Scientist: How does an antibody grip a small surface where charged side chains sit among hydrophobic patches and exposed backbone? That is the problem posed by this archaeal 4Fe-4S ferredoxin-type domain-containing protein.

The target is: MIEIFVDSEKCTGCGECIRVCPKGPRIYRIIGKNGRETVEVVDKSFCIGCTTCVMACKPKAIRLERGW

The starting antibody Fv is: VH: EVQLVESGGGLVQPGGSLRLSCAASGFTLGHSSMNWVRQAPGKGLEWVGEIRSEAYDDTTHYAESVKGRFTISRDDSKNSLYLQMNSLKTEDTAVYYCARQIFPGYVDDDDGGYSYPWGQGTTVTVSS VL: DIVMTQTPLSLSVTPGQPASISCKSSQSLLFKDDLSLLNWVLQKPGQSPQRLIYEASNRLSGVPDRFSGSGSGTDFTLKISRVEAEDVGVYYCMQSLKPWTFGQGTKLEIK

Predicted structure:
Amino acid sequence: MIEIFVDSEKCTGCGECIRVCPKGPRIYRIIGKNGRETVEVVDKSFCIGCTTCVMACKPKAIRLERGW
Amino acid sequence: EVQLVESGGGLVQPGGSLRLSCAASGFTLGHSSMNWVRQAPGKGLEWVGEIRSEAYDDTTHYAESVKGRFTISRDDSKNSLYLQMNSLKTEDTAVYYCARQIFPGYVDDDDGGYSYPWGQGTTVTVSS
Amino acid sequence: DIVMTQTPLSLSVTPGQPASISCKSSQSLLFKDDLSLLNWVLQKPGQSPQRLIYEASNRLSGVPDRFSGSGSGTDFTLKISRVEAEDVGVYYCMQSLKPWTFGQGTKLEIK
């Protein structure tokens, strides 16, 4: 199982992680509160660990780790 | 508390230039893709152009009817969006709005009042 | 460009009666084979446009539940279960998969 960590302090809510991932909208959602949007993980089970979202995230807000 | 306020409209002769502003509050402009939309008197809504967020390298796109004449830019220090309009024509007469893109996968889960409002618009009249 | 076609272009409705507006796109609006990026926008007389619905069926906060959106891919519908006087205005569908395009608008009036 792949663990996905999103640093909400770095995240800008740009949605690039959703766009570059084939299953993006199944894994991530964008949540807006008080004028600030960030990405939130809603179902990590769709993640295959390809790291495309990590490489595409300019603020470097996403990490993947192999969980057991 | 998200607000967009357009300004800079006015009367201008054909061939003239005008710069519109869109001041944003309640969110960081550079984190969103932004659009300009216009509405000619008695007509429907027409997309003018976009500037994408920082994440997409601020790339811009324009409707064919304005390409080469209009330029969109953003000033992050003022949290403001601009539309530079050159070589204006009478068919550019319209109310101009700025509007924020809702990105796919957004969930409207705020505690009331968070929305994607349009501004009041600013009127451009191109006439001799 | 993705062409958006609305029908009807004009509606006259007795208060309390339902209304239905159709929107068809020239191309699929599916994002990642999942989300249909279709929006409904209302412009009341003398006012700026306001969004009602995003992703085909999601109401924005503050939009009354008598408004409902449905459809997927290329065929979409906005329904108003019981029209009220405050619902008058022009309704636009708008796709946001690519550079925005709008339908022609549907003017809703009260009989």

Colleague: All structures and outcomes here come from computer prediction, with nothing measured in a lab. H: and L: mark the antibody's heavy and light chains, and target residues have no prefix. Numbering runs sequentially along each chain.

Scientist: What happens with H:F103N and H:G105E together in CDR-H3?

Colleague: H:F103 rests against G15, I18 and I30, while H:G105 makes a backbone-to-backbone hydrogen bond with I30. The double mutant is predicted to bind far worse, and has no reliable pose. Replacing glycine may disturb the backbone pairing, or asparagine may suit the hydrophobic patch poorly, but the effects cannot be separated.

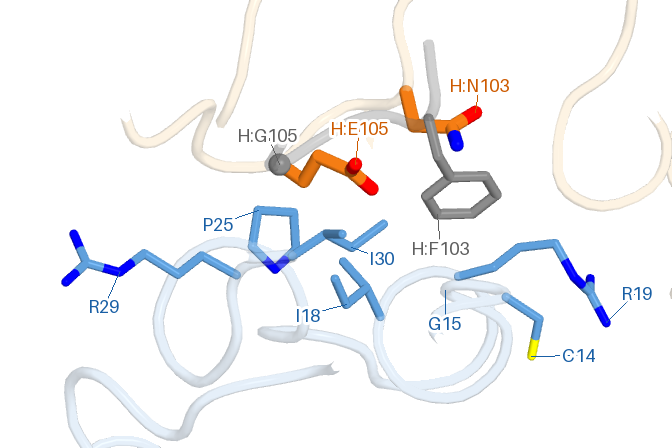
H:F103N and H:G105E near G15, I18 and I30, with old side chains gray, new ones orange and target residues blue. Each close-up shows one of several predicted models, with close polar atoms joined by dashes; the text follows the consensus of the predictions, so the two can differ.

Scientist: And L:K32V, in CDR-L1?

Colleague: The lysine lies along R19, P22 and P25 and hydrogen-bonds to the backbone of R19 and C21. Valine is predicted to weaken binding greatly. No convincing complex emerges, plausibly because valine has neither the reach nor the amino group for those bonds.

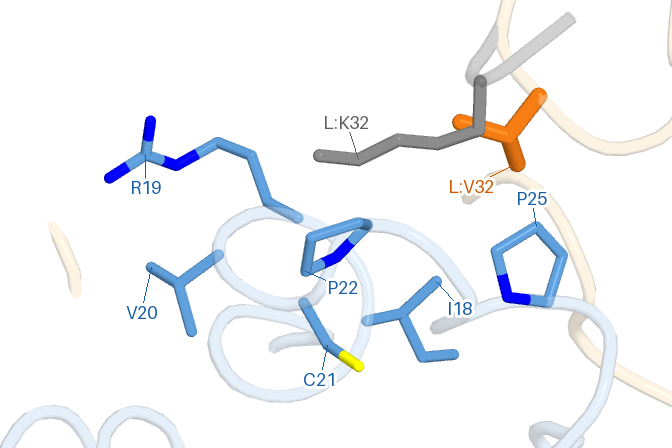
L:K32V overlaid on the earlier pose, near R19, C21, P22 and P25.

Scientist: What about H:Y56R, in CDR-H2?

Colleague: The tyrosine touches E16 and R19 and hydrogen-bonds to E16. This variant is expected to be a stronger binder and becomes the baseline. Arginine keeps both neighbours and forms a salt bridge with E16, while H:F103 gains contact with C14. A flexible polar partner seems to suit E16, despite the like charge of R19 nearby.

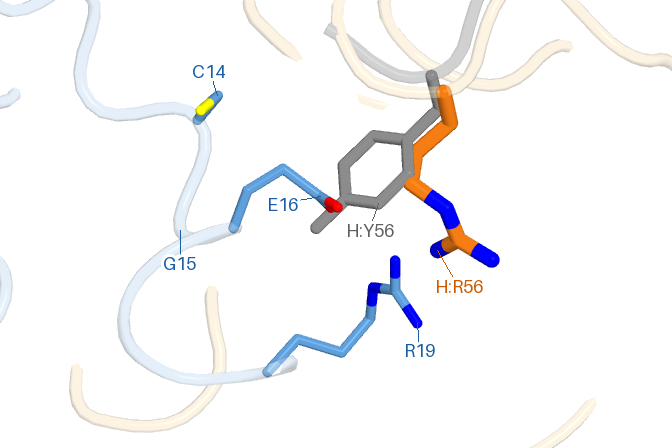
H:Y56R beside E16 and R19.

Scientist: How does L:L35T fare?

Colleague: That CDR-L1 leucine leans on P25. With threonine, the design is predicted to bind much worse. Its placement is uncertain, but a shorter, more polar side chain probably covers the proline ring poorly.

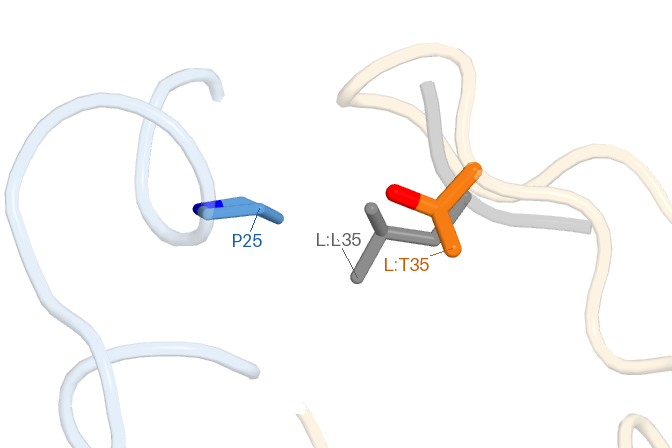
L:L35T overlaid on the earlier pose, beside P25.

Scientist: What does H:A55F do?

Colleague: This CDR-H2 alanine sits against C14, and its backbone hydrogen-bonds to K58. The mutation is predicted to weaken binding sharply. Phenylalanine touches T12, C14, K58 and P59, but the pose shifts, suggesting that the ring fits only by displacing the antibody.

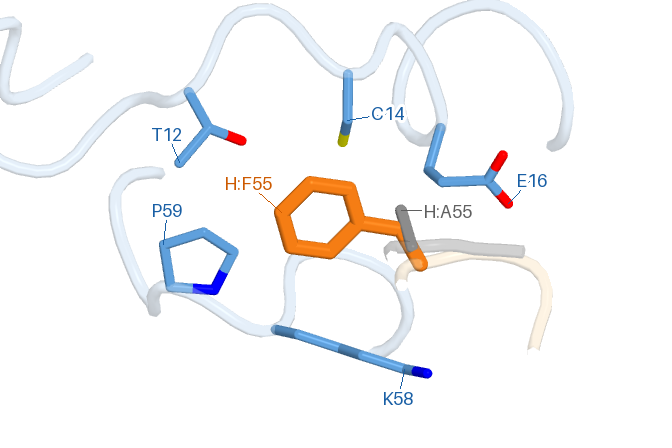
H:A55F among T12, C14, K58 and P59.

Scientist: And H:R100I, in CDR-H3?

Colleague: The arginine forms a salt bridge with E37. The variant is expected to be a weaker binder. Isoleucine makes no lasting target contact, and H:F103 loses C14. Although H:Y114 now rests against E37, that apparently cannot replace the charge pair.

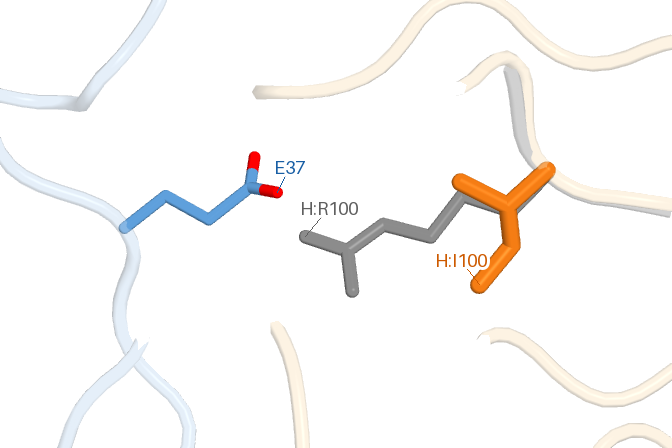
H:R100I near E37.

Scientist: Suppose a trial combines H:F103Y and L:D34W.

Colleague: In the baseline, H:F103 touches G13, C14, I30 and E37, while L:D34 in CDR-L1 forms a salt bridge with R26. The pair is predicted to strengthen binding, so both mutations carry forward. Tyrosine contacts G15 and I30 and hydrogen-bonds to the G15 backbone, and tryptophan lies against P25 and R26. The added bond or the broad ring may outweigh the lost salt bridge, but neither mutation can take the credit alone.

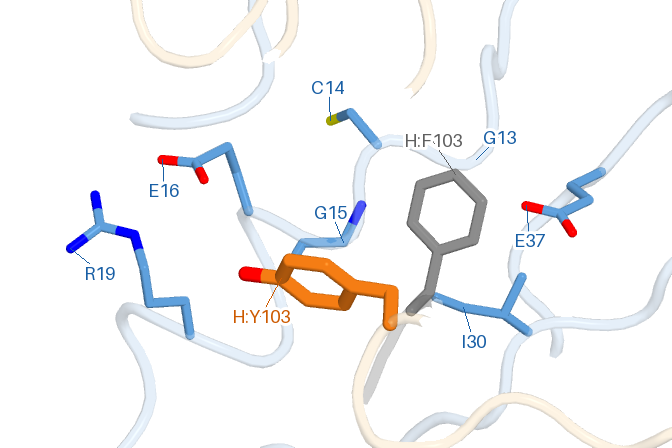
H:F103Y near G13, C14, G15, I30 and E37.

Scientist: What about H:A55Q with H:D109Y?

Colleague: H:A55 has its contacts with C14 and K58, whereas H:D109 in CDR-H3 has no consistent target partner. This design is predicted to bind far worse. Glutamine retains alanine's contacts and presses against K58, and tyrosine reaches I31, but H:E54 loses a backbone hydrogen bond to K58. Crowding at H:55 would agree with the phenylalanine trial, though H:D109Y could also be responsible.

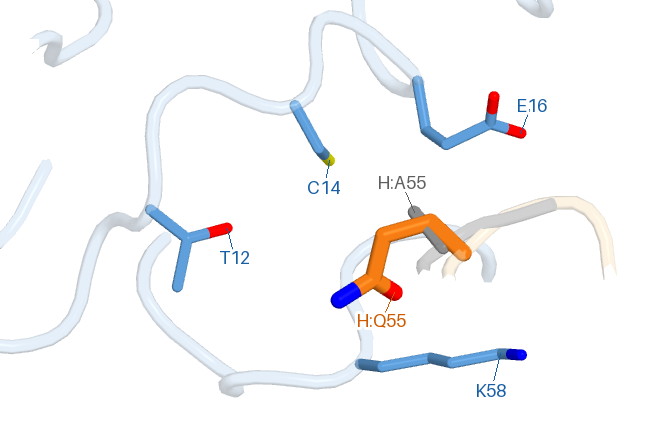
H:A55Q near C14 and K58.

Scientist: How does H:R56W compare with the baseline?

Colleague: It replaces the arginine that pairs with E16 and touches R19. The result is expected to be a much weaker binder, with no dependable pose. A bulky, rigid ring may fit badly beside those charged residues.

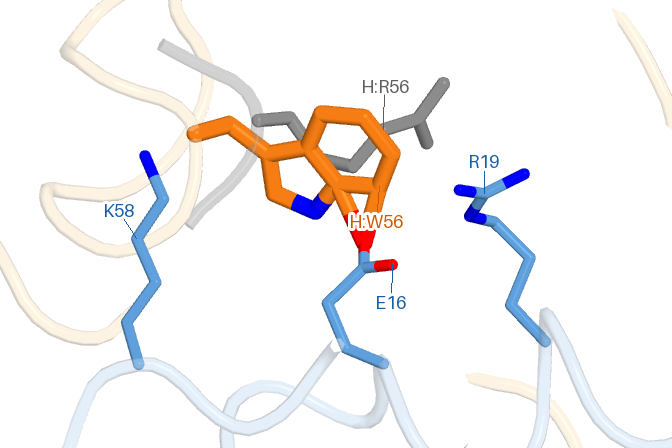
H:R56W near E16, R19 and K58.

Scientist: And L:K32I?

Colleague: The lysine still bonds to the backbone of R19 and C21, alongside P22 and P25. Isoleucine is predicted to weaken binding severely, leaving the pose unresolved. Taken with valine, this suggests that a branched hydrocarbon cannot stand in for a long chain with a charged tip.

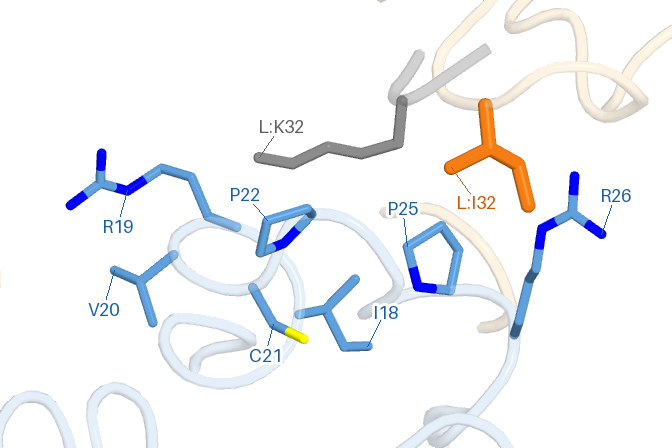
L:K32I overlaid on the earlier pose, near R19, C21, P22 and P25.

Scientist: What happens with H:Y103P?

Colleague: The tyrosine touches G15 and I30 and bonds to the G15 backbone. The proline variant is predicted to bind better and becomes the baseline. Proline keeps only the I30 contact, while L:F31 gains one with R19. Those contacts hardly explain the gain. Perhaps proline holds CDR-H3 in a shape that favors backbone pairing with I30.

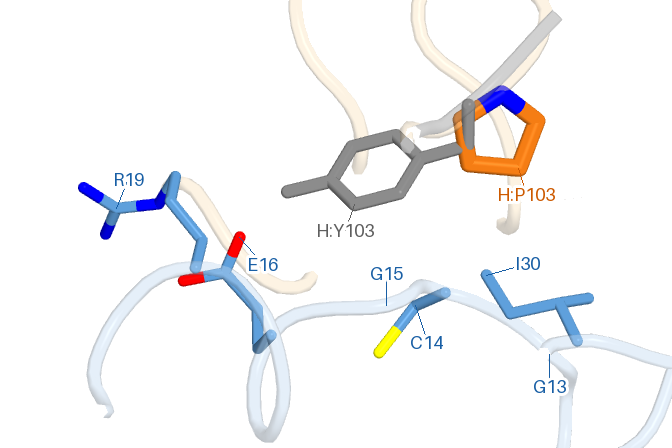
H:Y103P near G15 and I30.

Scientist: What about H:R56D?

Colleague: The arginine still has its salt bridge to E16 and its contact with R19. Aspartate is predicted to weaken binding. It puts a negative charge near E16, so repulsion is a likely cause, and L:F31 also loses R19.

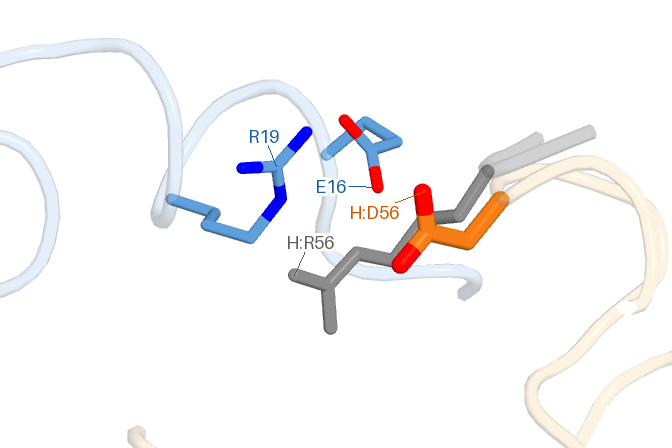
H:R56D beside E16 and R19.

Scientist: And H:R56S?

Colleague: The same contacts with E16 and R19 are at stake. Predicted binding is about unchanged, and the baseline keeps arginine. Serine hydrogen-bonds to E16, though L:F31 again loses R19, so the salt bridge appears dispensable. Tyrosine also bonds to E16, which suggests that its drawback is the ring.

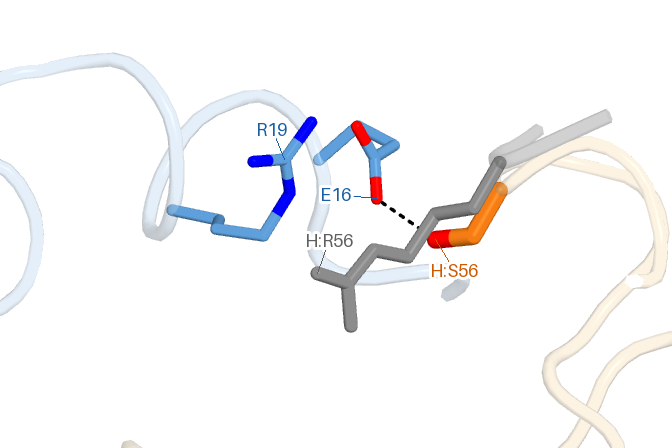
H:R56S beside E16 and R19.

Scientist: How do H:R56Y and L:K32G fare together?

Colleague: H:R56 engages E16 and R19, while L:K32 now bonds to the R19 backbone and touches R19, C21, P22 and P25. The combination is expected to be a far weaker binder and cannot be placed reliably. Earlier trials disfavor both tyrosine at H:56 and losing this lysine, so both may contribute.

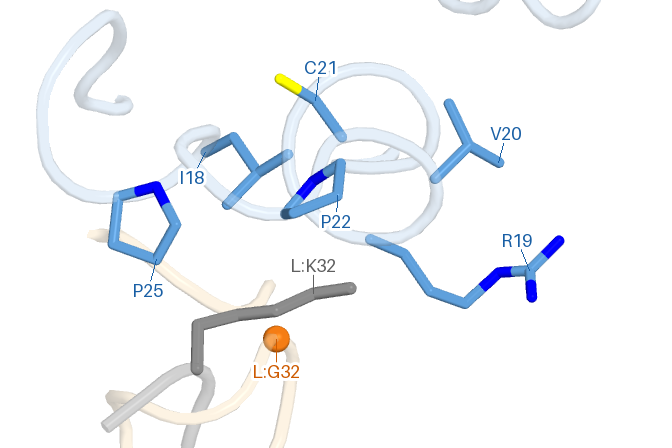
L:K32G near R19, C21, P22 and P25.

Scientist: What does H:Y116R do?

Colleague: This CDR-H3 tyrosine only grazes E37 in the baseline. The variant is predicted to bind about equally well and is not carried forward. Arginine finds no stable partner on the target, so the position probably contributes little in this pose.

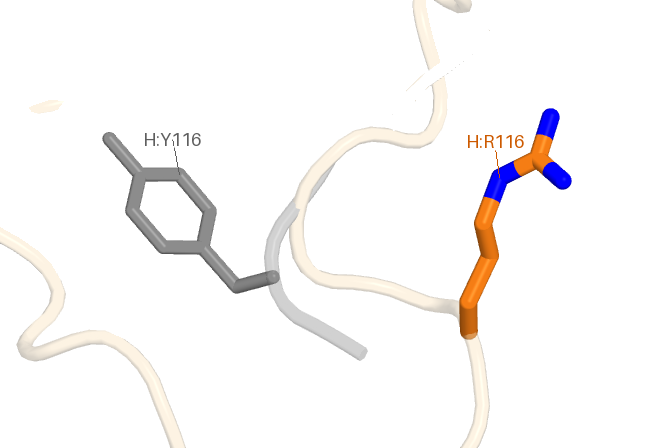
H:Y116R with the old binder overlaid on the new pose and no target residue close enough to draw.

Scientist: Which design is best overall?

Colleague: The one carrying H:Y56R, H:F103P and L:D34W. It is predicted to bind far better than the start, with moderate confidence in the modelled interface.

Its sequence is: VH: EVQLVESGGGLVQPGGSLRLSCAASGFTLGHSSMNWVRQAPGKGLEWVGEIRSEARDDTTHYAESVKGRFTISRDDSKNSLYLQMNSLKTEDTAVYYCARQIPPGYVDDDDGGYSYPWGQGTTVTVSS VL: DIVMTQTPLSLSVTPGQPASISCKSSQSLLFKDWLSLLNWVLQKPGQSPQRLIYEASNRLSGVPDRFSGSGSGTDFTLKISRVEAEDVGVYYCMQSLKPWTFGQGTKLEIK

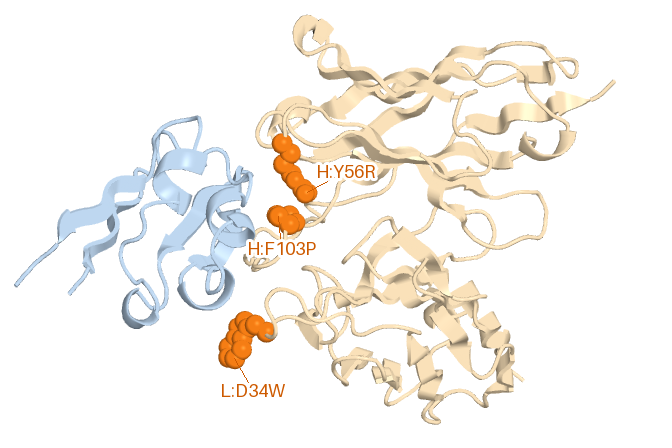
The final complex, with the target pale blue, the binder pale orange and side chains that differ from the start as orange spheres.

Scientist: So what does this target want from a binder?

Colleague: The predictions favor a CDR-H3 that pairs its backbone with I30 through H:G105 and H:V107, with proline at H:103 and arginine at H:100 facing E37. In CDR-H2, they favor a small residue at H:55 against C14, and arginine or serine at H:56 for E16. In CDR-L1, they favor lysine at L:32 reaching the R19 backbone and leucine at L:35 covering P25. Tryptophan at L:34 fits against P25 and R26, though its support comes only from a paired mutation.

They argue against bulk at H:55, aromatic or acidic side chains at H:56, giving up the charge at H:100, branched hydrophobic residues at L:32, and a small polar residue at L:35.